# Designing a minibinder for a bacterial SWIM-type domain-containing protein

Target: MLTQPIPEVTSGDVDRVVRRDFPEEKHAEVLEILSVYGRESWQCGEDRVRLAALKLADGDVGKLRGEIDRAVLDYHGVISGAEYPGYAVEVGCCGLPMDDEHCEHAAHAKEVIDDDWRQYRVWLEG

Starting binder: MSAEELAKEIIEKIRESIEEGSEEFREYLFDVSEYSYSELPEILKIVNEEVEKFPPEYSIDVYFDLSKGYLVVEIDFDKYERELLR

In silico complex, binder last:
């Protein structure tokens, strides 16, 4: 069965990426922006969502603010765009179930998912 | 229809689905393309505050698909979807 692995991340990973991607003088502002997501009881997965937003921001505070504001409304889109950016572009338009044995995209889907996972792990751990 | 009225309609749909029961995943789409960006958080808040009162054995996920102009409600009677965010 084809699945998209879920990254197991912590607040420690969030702190490390903030220090890695932003100069020290920006850290207080970055942490304040990140805190916007998770203020409501239904806004779960704070570390995962925040890391996704940090990846999409690519070191740009303005972009980070935009991604966090978007996550409040559409956290699936933020997570998907950071963790599995290739999947939606290359596979999601197939129309057949991902695990259908007759779908030629099934083999391609696995390759795309593996590539997406690898790029995310490289980004997260680098 | 006002943001509050839409939120109530969504909540009623969720309540109806829960009362009907199912062993299958359910998905509902609500067109929100006519609402301003400033109205969307209110809809989400009202719906989620009510959803938190539902029996905990259901996995109910409410979010926007802004690219398509929908509010999405996903109900999973085996809690699979909720565990994706843990």

All structures and binding outcomes here are computed predictions, with no measurements behind them.

## Around the target's Leu73

Trial 1 edits the binder with Leu40→Lys, Pro41→Leu and Ser67→Glu. Leu40 and Pro41, in helix 2, rest on target Leu73; loop residue Ser67 has no lasting contact. True or false: these edits strengthen binding?

Prediction: true, binding improves, and this becomes the running best. Lys40 and Leu41 still meet Leu73, while binder Tyr37 and Leu66 gain hydrogen bonds with target Asp69 and Asp74. Replacing proline may steady the helix, though no edit is tested alone.

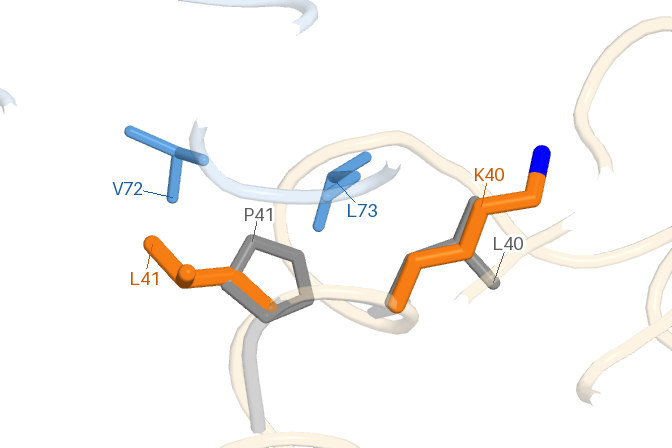
Pro41→Leu and Leu40→Lys by target Val72 and Leu73, with old side chains gray, new ones orange and target residues blue. The close-ups each come from a single predicted structure, whose polar contacts are dashed; the description keeps to bonds found in a majority of the models.

Trial 2 makes Tyr37→Phe and Lys45→Phe in helix 2. Tyr37 hydrogen-bonds to target Asp69's backbone and lies against Asp69 and Leu73; Lys45 forms a salt bridge with target Glu40 and touches Trp42. Is the variant affinity-enhancing, affinity-reducing or neutral?

Prediction: strongly affinity-reducing, with no reliable placement on the target. Phenylalanine lacks both tyrosine's hydroxyl and lysine's charge; either loss could matter.

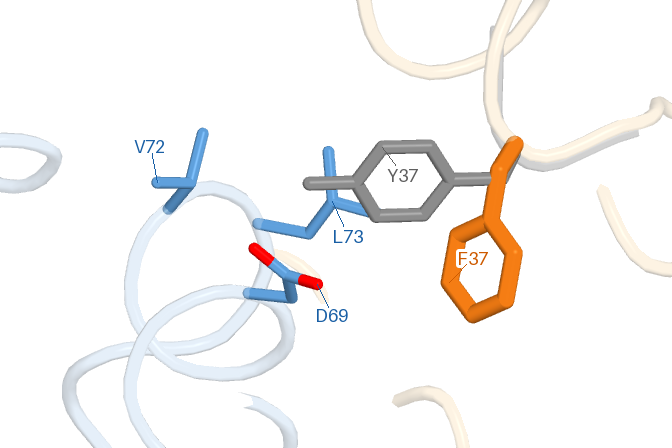
Tyr37→Phe, overlaid on the earlier pose, with target Asp69, Val72 and Leu73.

Trial 3 pairs Tyr37→Lys, at the contact with target Asp69 and Leu73, with Asp65→Ser, where strand 2 grazes target Asp74. Is this a stronger or weaker binder than the running best?

Prediction: a weaker one. The binder shifts, Lys37 only brushes Leu73, and Lys40 leaves it; Ser65 stays marginal. A flexible, charged chain probably covers leucine less well than a ring.

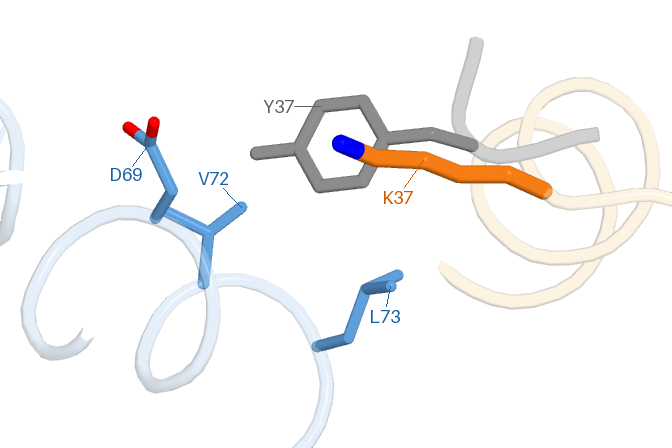
Tyr37→Lys near target Asp69, Val72 and Leu73.

Trial 4 combines Leu41→Ala, Asp61→Asn and Leu66→Tyr. Leu41 touches target Leu73, strand residue Asp61 hydrogen-bonds to Tyr75 and His76, and loop residue Leu66 contacts Leu73 and Asp74. True or false: the binder now binds less well?

Prediction: true, much less well, and its position is uncertain. Lost nonpolar surface, lost charge or crowding by tyrosine could each contribute.

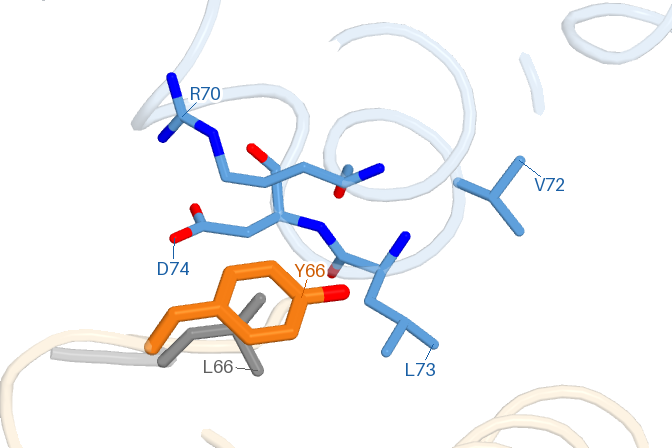
Leu66→Tyr, overlaid on the earlier pose, with target Arg70, Val72, Leu73 and Asp74.

Trial 5 makes Tyr37→Leu and Leu41→Val, replacing two residues that cover target Leu73. Does the binder bind better?

Prediction: no, worse. Leu37 keeps Leu73 but loses Asp69, and Val41 hardly reaches Leu73. The smaller side chains seem too short here.

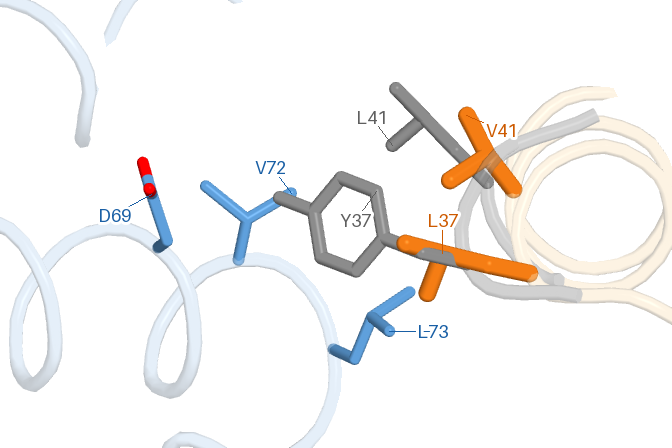
Tyr37→Leu and Leu41→Val near target Asp69, Val72 and Leu73.

Trial 6 brings Tyr37→Pro, Lys45→Asp and Tyr63→Phe. Tyr37 meets target Asp69 and Leu73, Lys45 pairs with Glu40, and strand residue Tyr63 lies on Tyr75 and His76. How would you characterise the outcome?

Prediction: severely impaired binding, without a dependable pose. Proline may distort helix 2, and aspartate may repel Glu40; the effect of Phe63 cannot be separated.

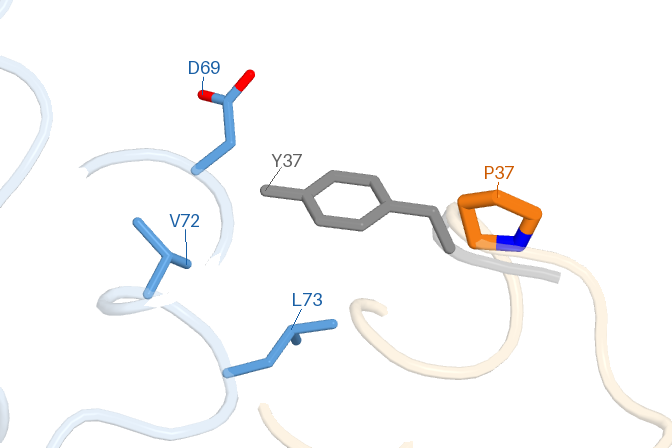
Tyr37→Pro, overlaid on the earlier pose, with target Asp69, Val72 and Leu73.

## Along the binder's helix 2 and strand 2

Trial 7 makes Lys40→Arg, Lys45→Arg and Glu52→Lys in helix 2. Lys40 touches target Leu73, Lys45 meets Glu40 and Trp42, and Glu52 hydrogen-bonds to Ser41. True or false: these edits strengthen binding?

Prediction: false; binding gets far weaker. All three keep those contacts, although binder Glu49 leaves Trp42 and Leu66 loses its hydrogen bond to target Asp74. That hardly explains so large a drop.

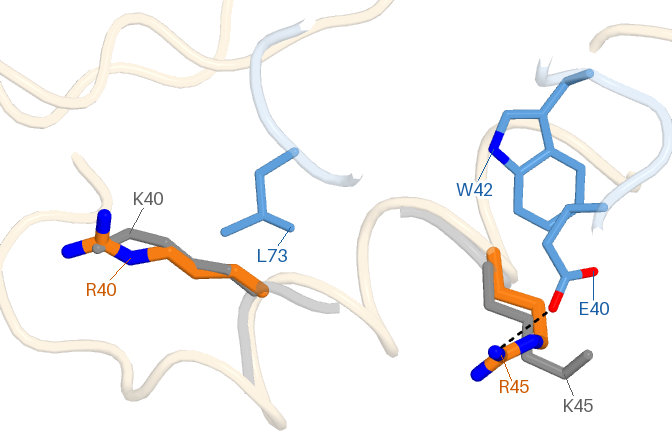
Lys45→Arg and Lys40→Arg with target Glu40, Trp42 and Leu73.

Trial 8 tries Leu41→Asn and Phe64→Lys. Both original residues press on target Leu73, and Phe64, in strand 2, also shares a backbone hydrogen bond with it. Is this affinity-enhancing, affinity-reducing or neutral?

Prediction: sharply affinity-reducing, with no clear docking position. Polar groups are probably poor neighbours for this hydrophobic side chain.

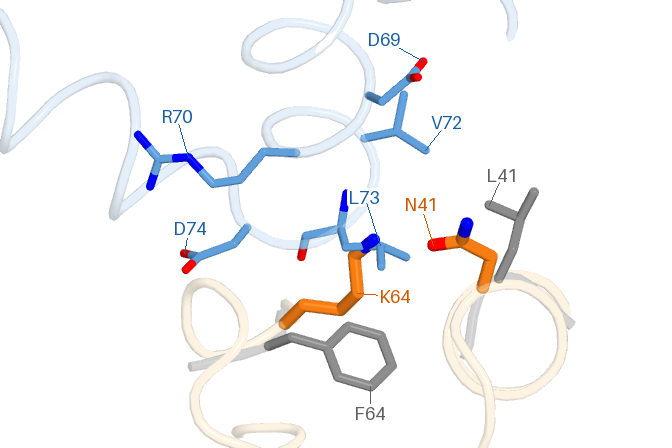
Phe64→Lys and Leu41→Asn, overlaid on the earlier pose, with target Asp69, Arg70, Val72, Leu73 and Asp74.

Trial 9 makes Glu49→Gln and Asp65→Arg. Helix residue Glu49 lies against target Trp42, and Asp65 grazes Asp74. Is this binder stronger or weaker than the running best?

Prediction: neither; it binds about equally and is not kept. Gln49 and Arg65 only skim those partners. Binder Lys45 loses its salt bridge to target Glu40, suggesting that this pairing is dispensable.

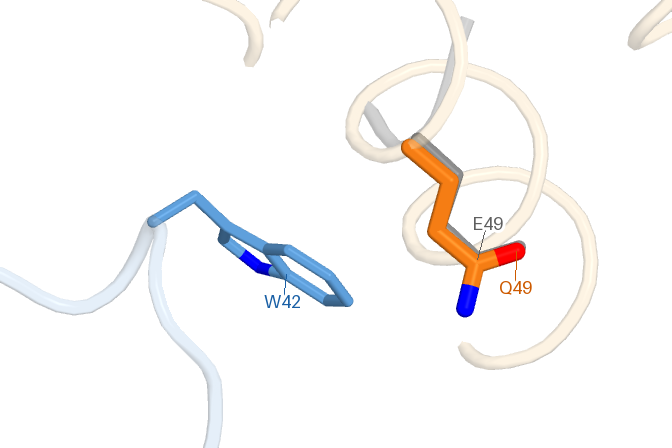
Glu49→Gln beside target Trp42.

Trial 10 joins Asn48→Leu, where helix 2 meets target Trp42, with Asp61→Glu, at the hydrogen bonds to Tyr75 and His76. True or false: the binder no longer binds as well?

Prediction: true, it binds less well. Leu48 keeps Trp42, which binder Leu44 gains and Glu49 loses. Glu61 forms neither hydrogen bond, and Leu66 loses its bond to target Asp74. Glutamate's extra carbon may misplace the carboxylate.

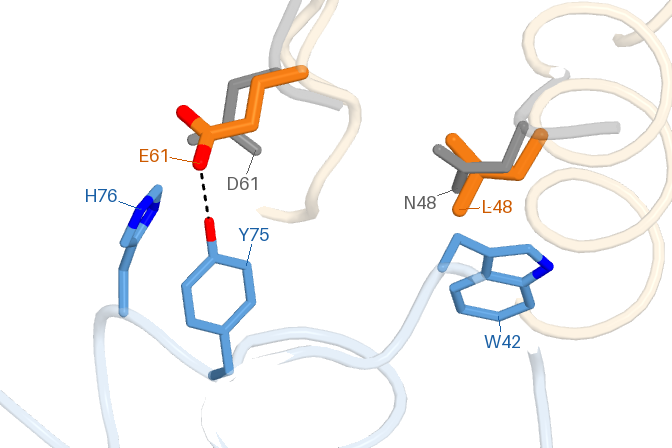
Asp61→Glu and Asn48→Leu with target Trp42, Tyr75 and His76.

Trial 11 makes Tyr37→Ser and Asn48→Ser, replacing residues against target Asp69 and Leu73, and against Trp42, respectively. Does the binder bind better?

Prediction: no, far worse, and the pose is unresolved. Serine has a hydroxyl but probably lacks tyrosine's reach, and both edits remove packing surface.

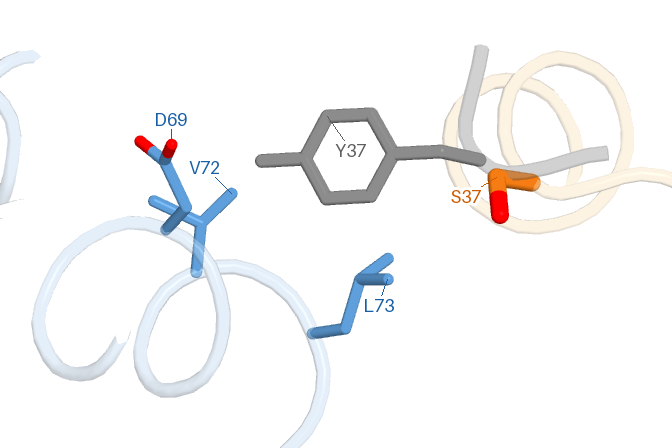
Tyr37→Ser near target Asp69, Val72 and Leu73.

Trial 12 makes Tyr58→Asp and Phe64→Ile. Loop residue Tyr58 has no persistent target contact; Phe64 meets target Leu73 through packing and a backbone hydrogen bond. How would you characterise the outcome?

Prediction: greatly improved binding, making this the running best. Ile64 keeps both interactions, and Asp58 stays clear of the target. Binder Leu41 gains target Val72 and Leu44 gains Trp42, while Glu49 leaves Trp42 and lies near the like-charged Glu40. Compact, strand-favoring isoleucine may allow a closer fit, though Asp58 could also contribute.

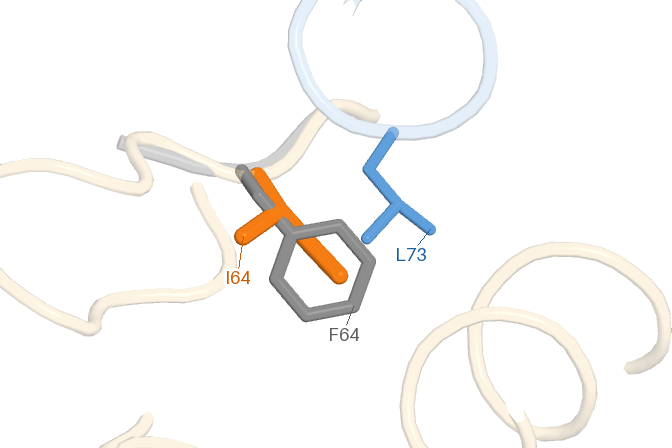
Phe64→Ile beside target Leu73.

## The target's Trp42 loop and Asp69–His76 stretch

Trial 13 makes Tyr37→Phe and Glu52→Phe. Tyr37 bonds to target Asp69's backbone; Glu52 now hydrogen-bonds to Ser41 and Trp42's backbone and touches Trp42. True or false: these edits strengthen binding?

Prediction: false; binding gets weaker. Phe37 lies on Asp69 and Leu73, and Phe52 on Ser41 and Trp42, but the hydrogen bonds vanish. Packing alone apparently cannot replace them.

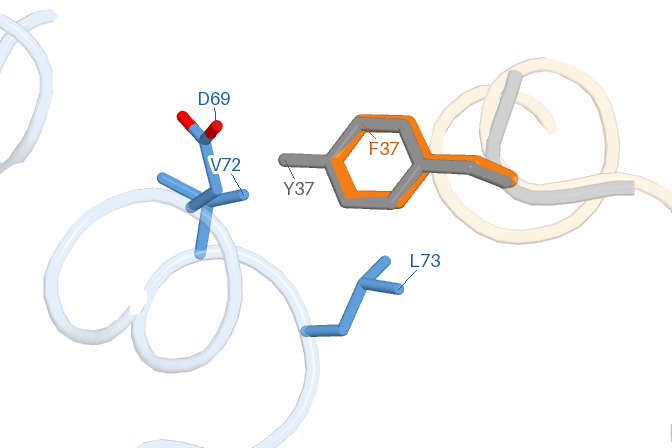
Tyr37→Phe near target Asp69, Val72 and Leu73.

Trial 14 combines Asn48→Val, Glu49→Met and Glu67→Val. Asn48 touches target Trp42, Glu49 sits near Glu40, and Glu67 brushes Asp74. Is this affinity-enhancing, affinity-reducing or neutral?

Prediction: heavily affinity-reducing. Val48 and Met49 both meet Trp42, Val67 has no regular contact, and binder Glu52 loses its bond to Trp42's backbone. That loss may outweigh removing a charge clash, but the contacts explain little.

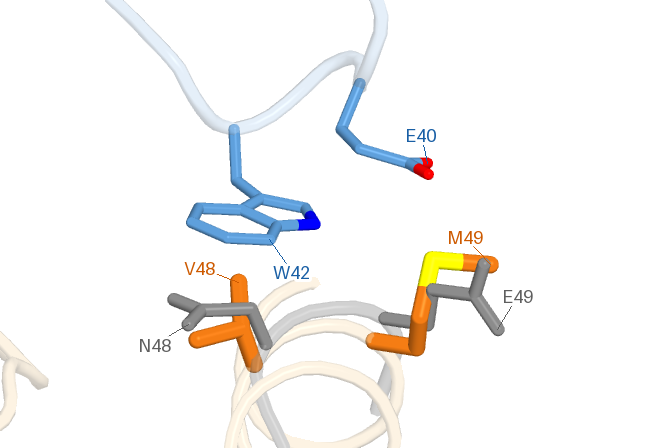
Glu49→Met and Asn48→Val with target Glu40 and Trp42.

Trial 15 makes Glu52→Arg and Asp61→Trp. Glu52 hydrogen-bonds to target Ser41 and Trp42, and Asp61 to Tyr75 and His76. Is this binder stronger or weaker than the running best?

Prediction: weaker. Arg52 keeps the Ser41 bond and Trp42 packing but loses the bond to Trp42's backbone, while Trp61 only grazes Tyr75. Both sites seem to prefer their original hydrogen-bond acceptors.

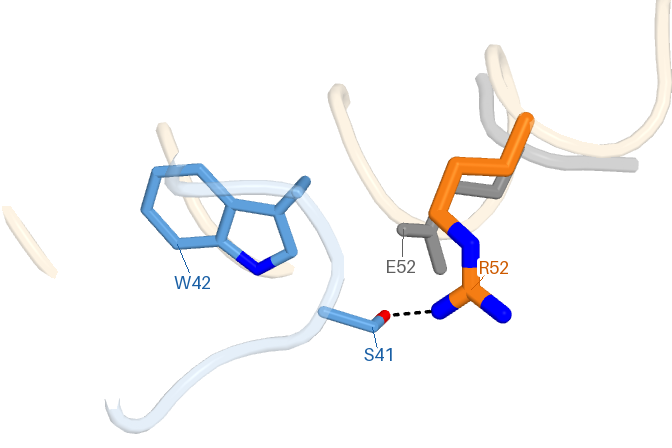
Glu52→Arg with target Ser41 and Trp42.

Trial 16 pairs Glu49→Ser, near target Glu40, with Leu66→His. Leu66 nestles against target Arg70, Leu73 and Asp74, its backbone bonding to Asp74. True or false: the binder no longer binds as well?

Prediction: true, it binds far less well and cannot be placed reliably. A polar ring may fit leucine's niche poorly, though Ser49 could share responsibility.

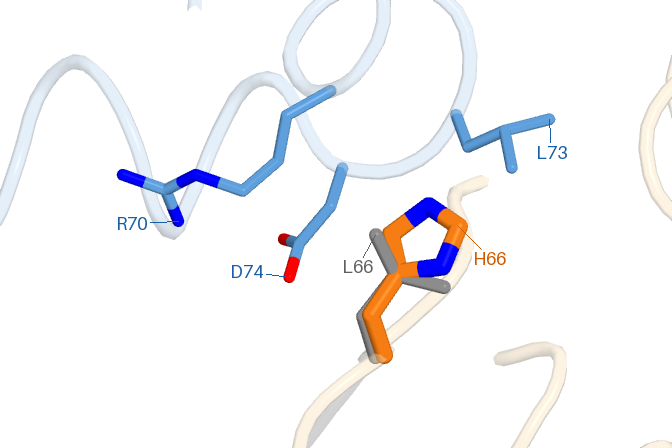
Leu66→His, overlaid on the earlier pose, with target Arg70, Leu73 and Asp74.

## What the target wants from a binder

The overall best comes from trial 12 and carries Leu40→Lys, Pro41→Leu, Tyr58→Asp, Phe64→Ile and Ser67→Glu. It has a confidently modelled interface and is predicted to bind far better than the starting design.

Final binder: MSAEELAKEIIEKIRESIEEGSEEFREYLFDVSEYSYSEKLEILKIVNEEVEKFPPEDSIDVYIDLEKGYLVVEIDFDKYERELLR

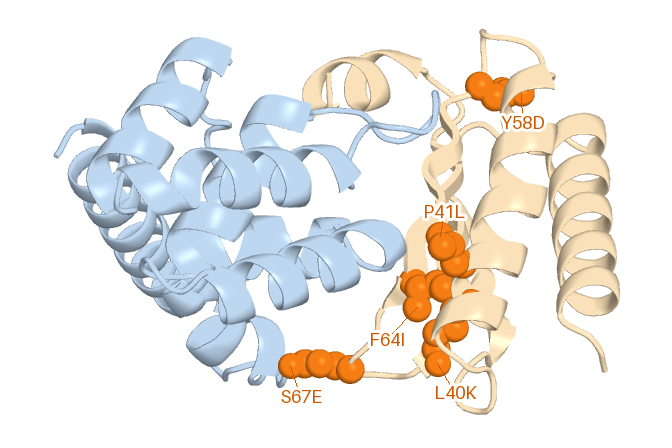
The whole final complex, target pale blue and binder pale orange, with side chains that differ from the start as orange spheres.

Since every trial combines edits, preferences at single positions are inferences. The predictions favor surrounding target Leu73 with binder Tyr37, Leu41, Leu44, Ile64, Leu66 and the hydrocarbon stem of Lys40, supported by backbone hydrogen bonds from positions 64 and 66. Tyr37 offers both a ring and a hydroxyl for reaching target Asp69.

On either side, they favor precise polar contacts. Binder Glu52 bonds to target Ser41 and Trp42, with Asn48 packed alongside, and the short Asp61 bonds to target Tyr75 and His76, which binder Tyr63 also covers. Binder position 65 and the Lys45 salt bridge look more forgiving.

The predictions argue against replacing Tyr37, putting small or polar residues at 41, charge at 64 or rings at 66, and trading the hydrogen bonds at 52 and 61 for bulk.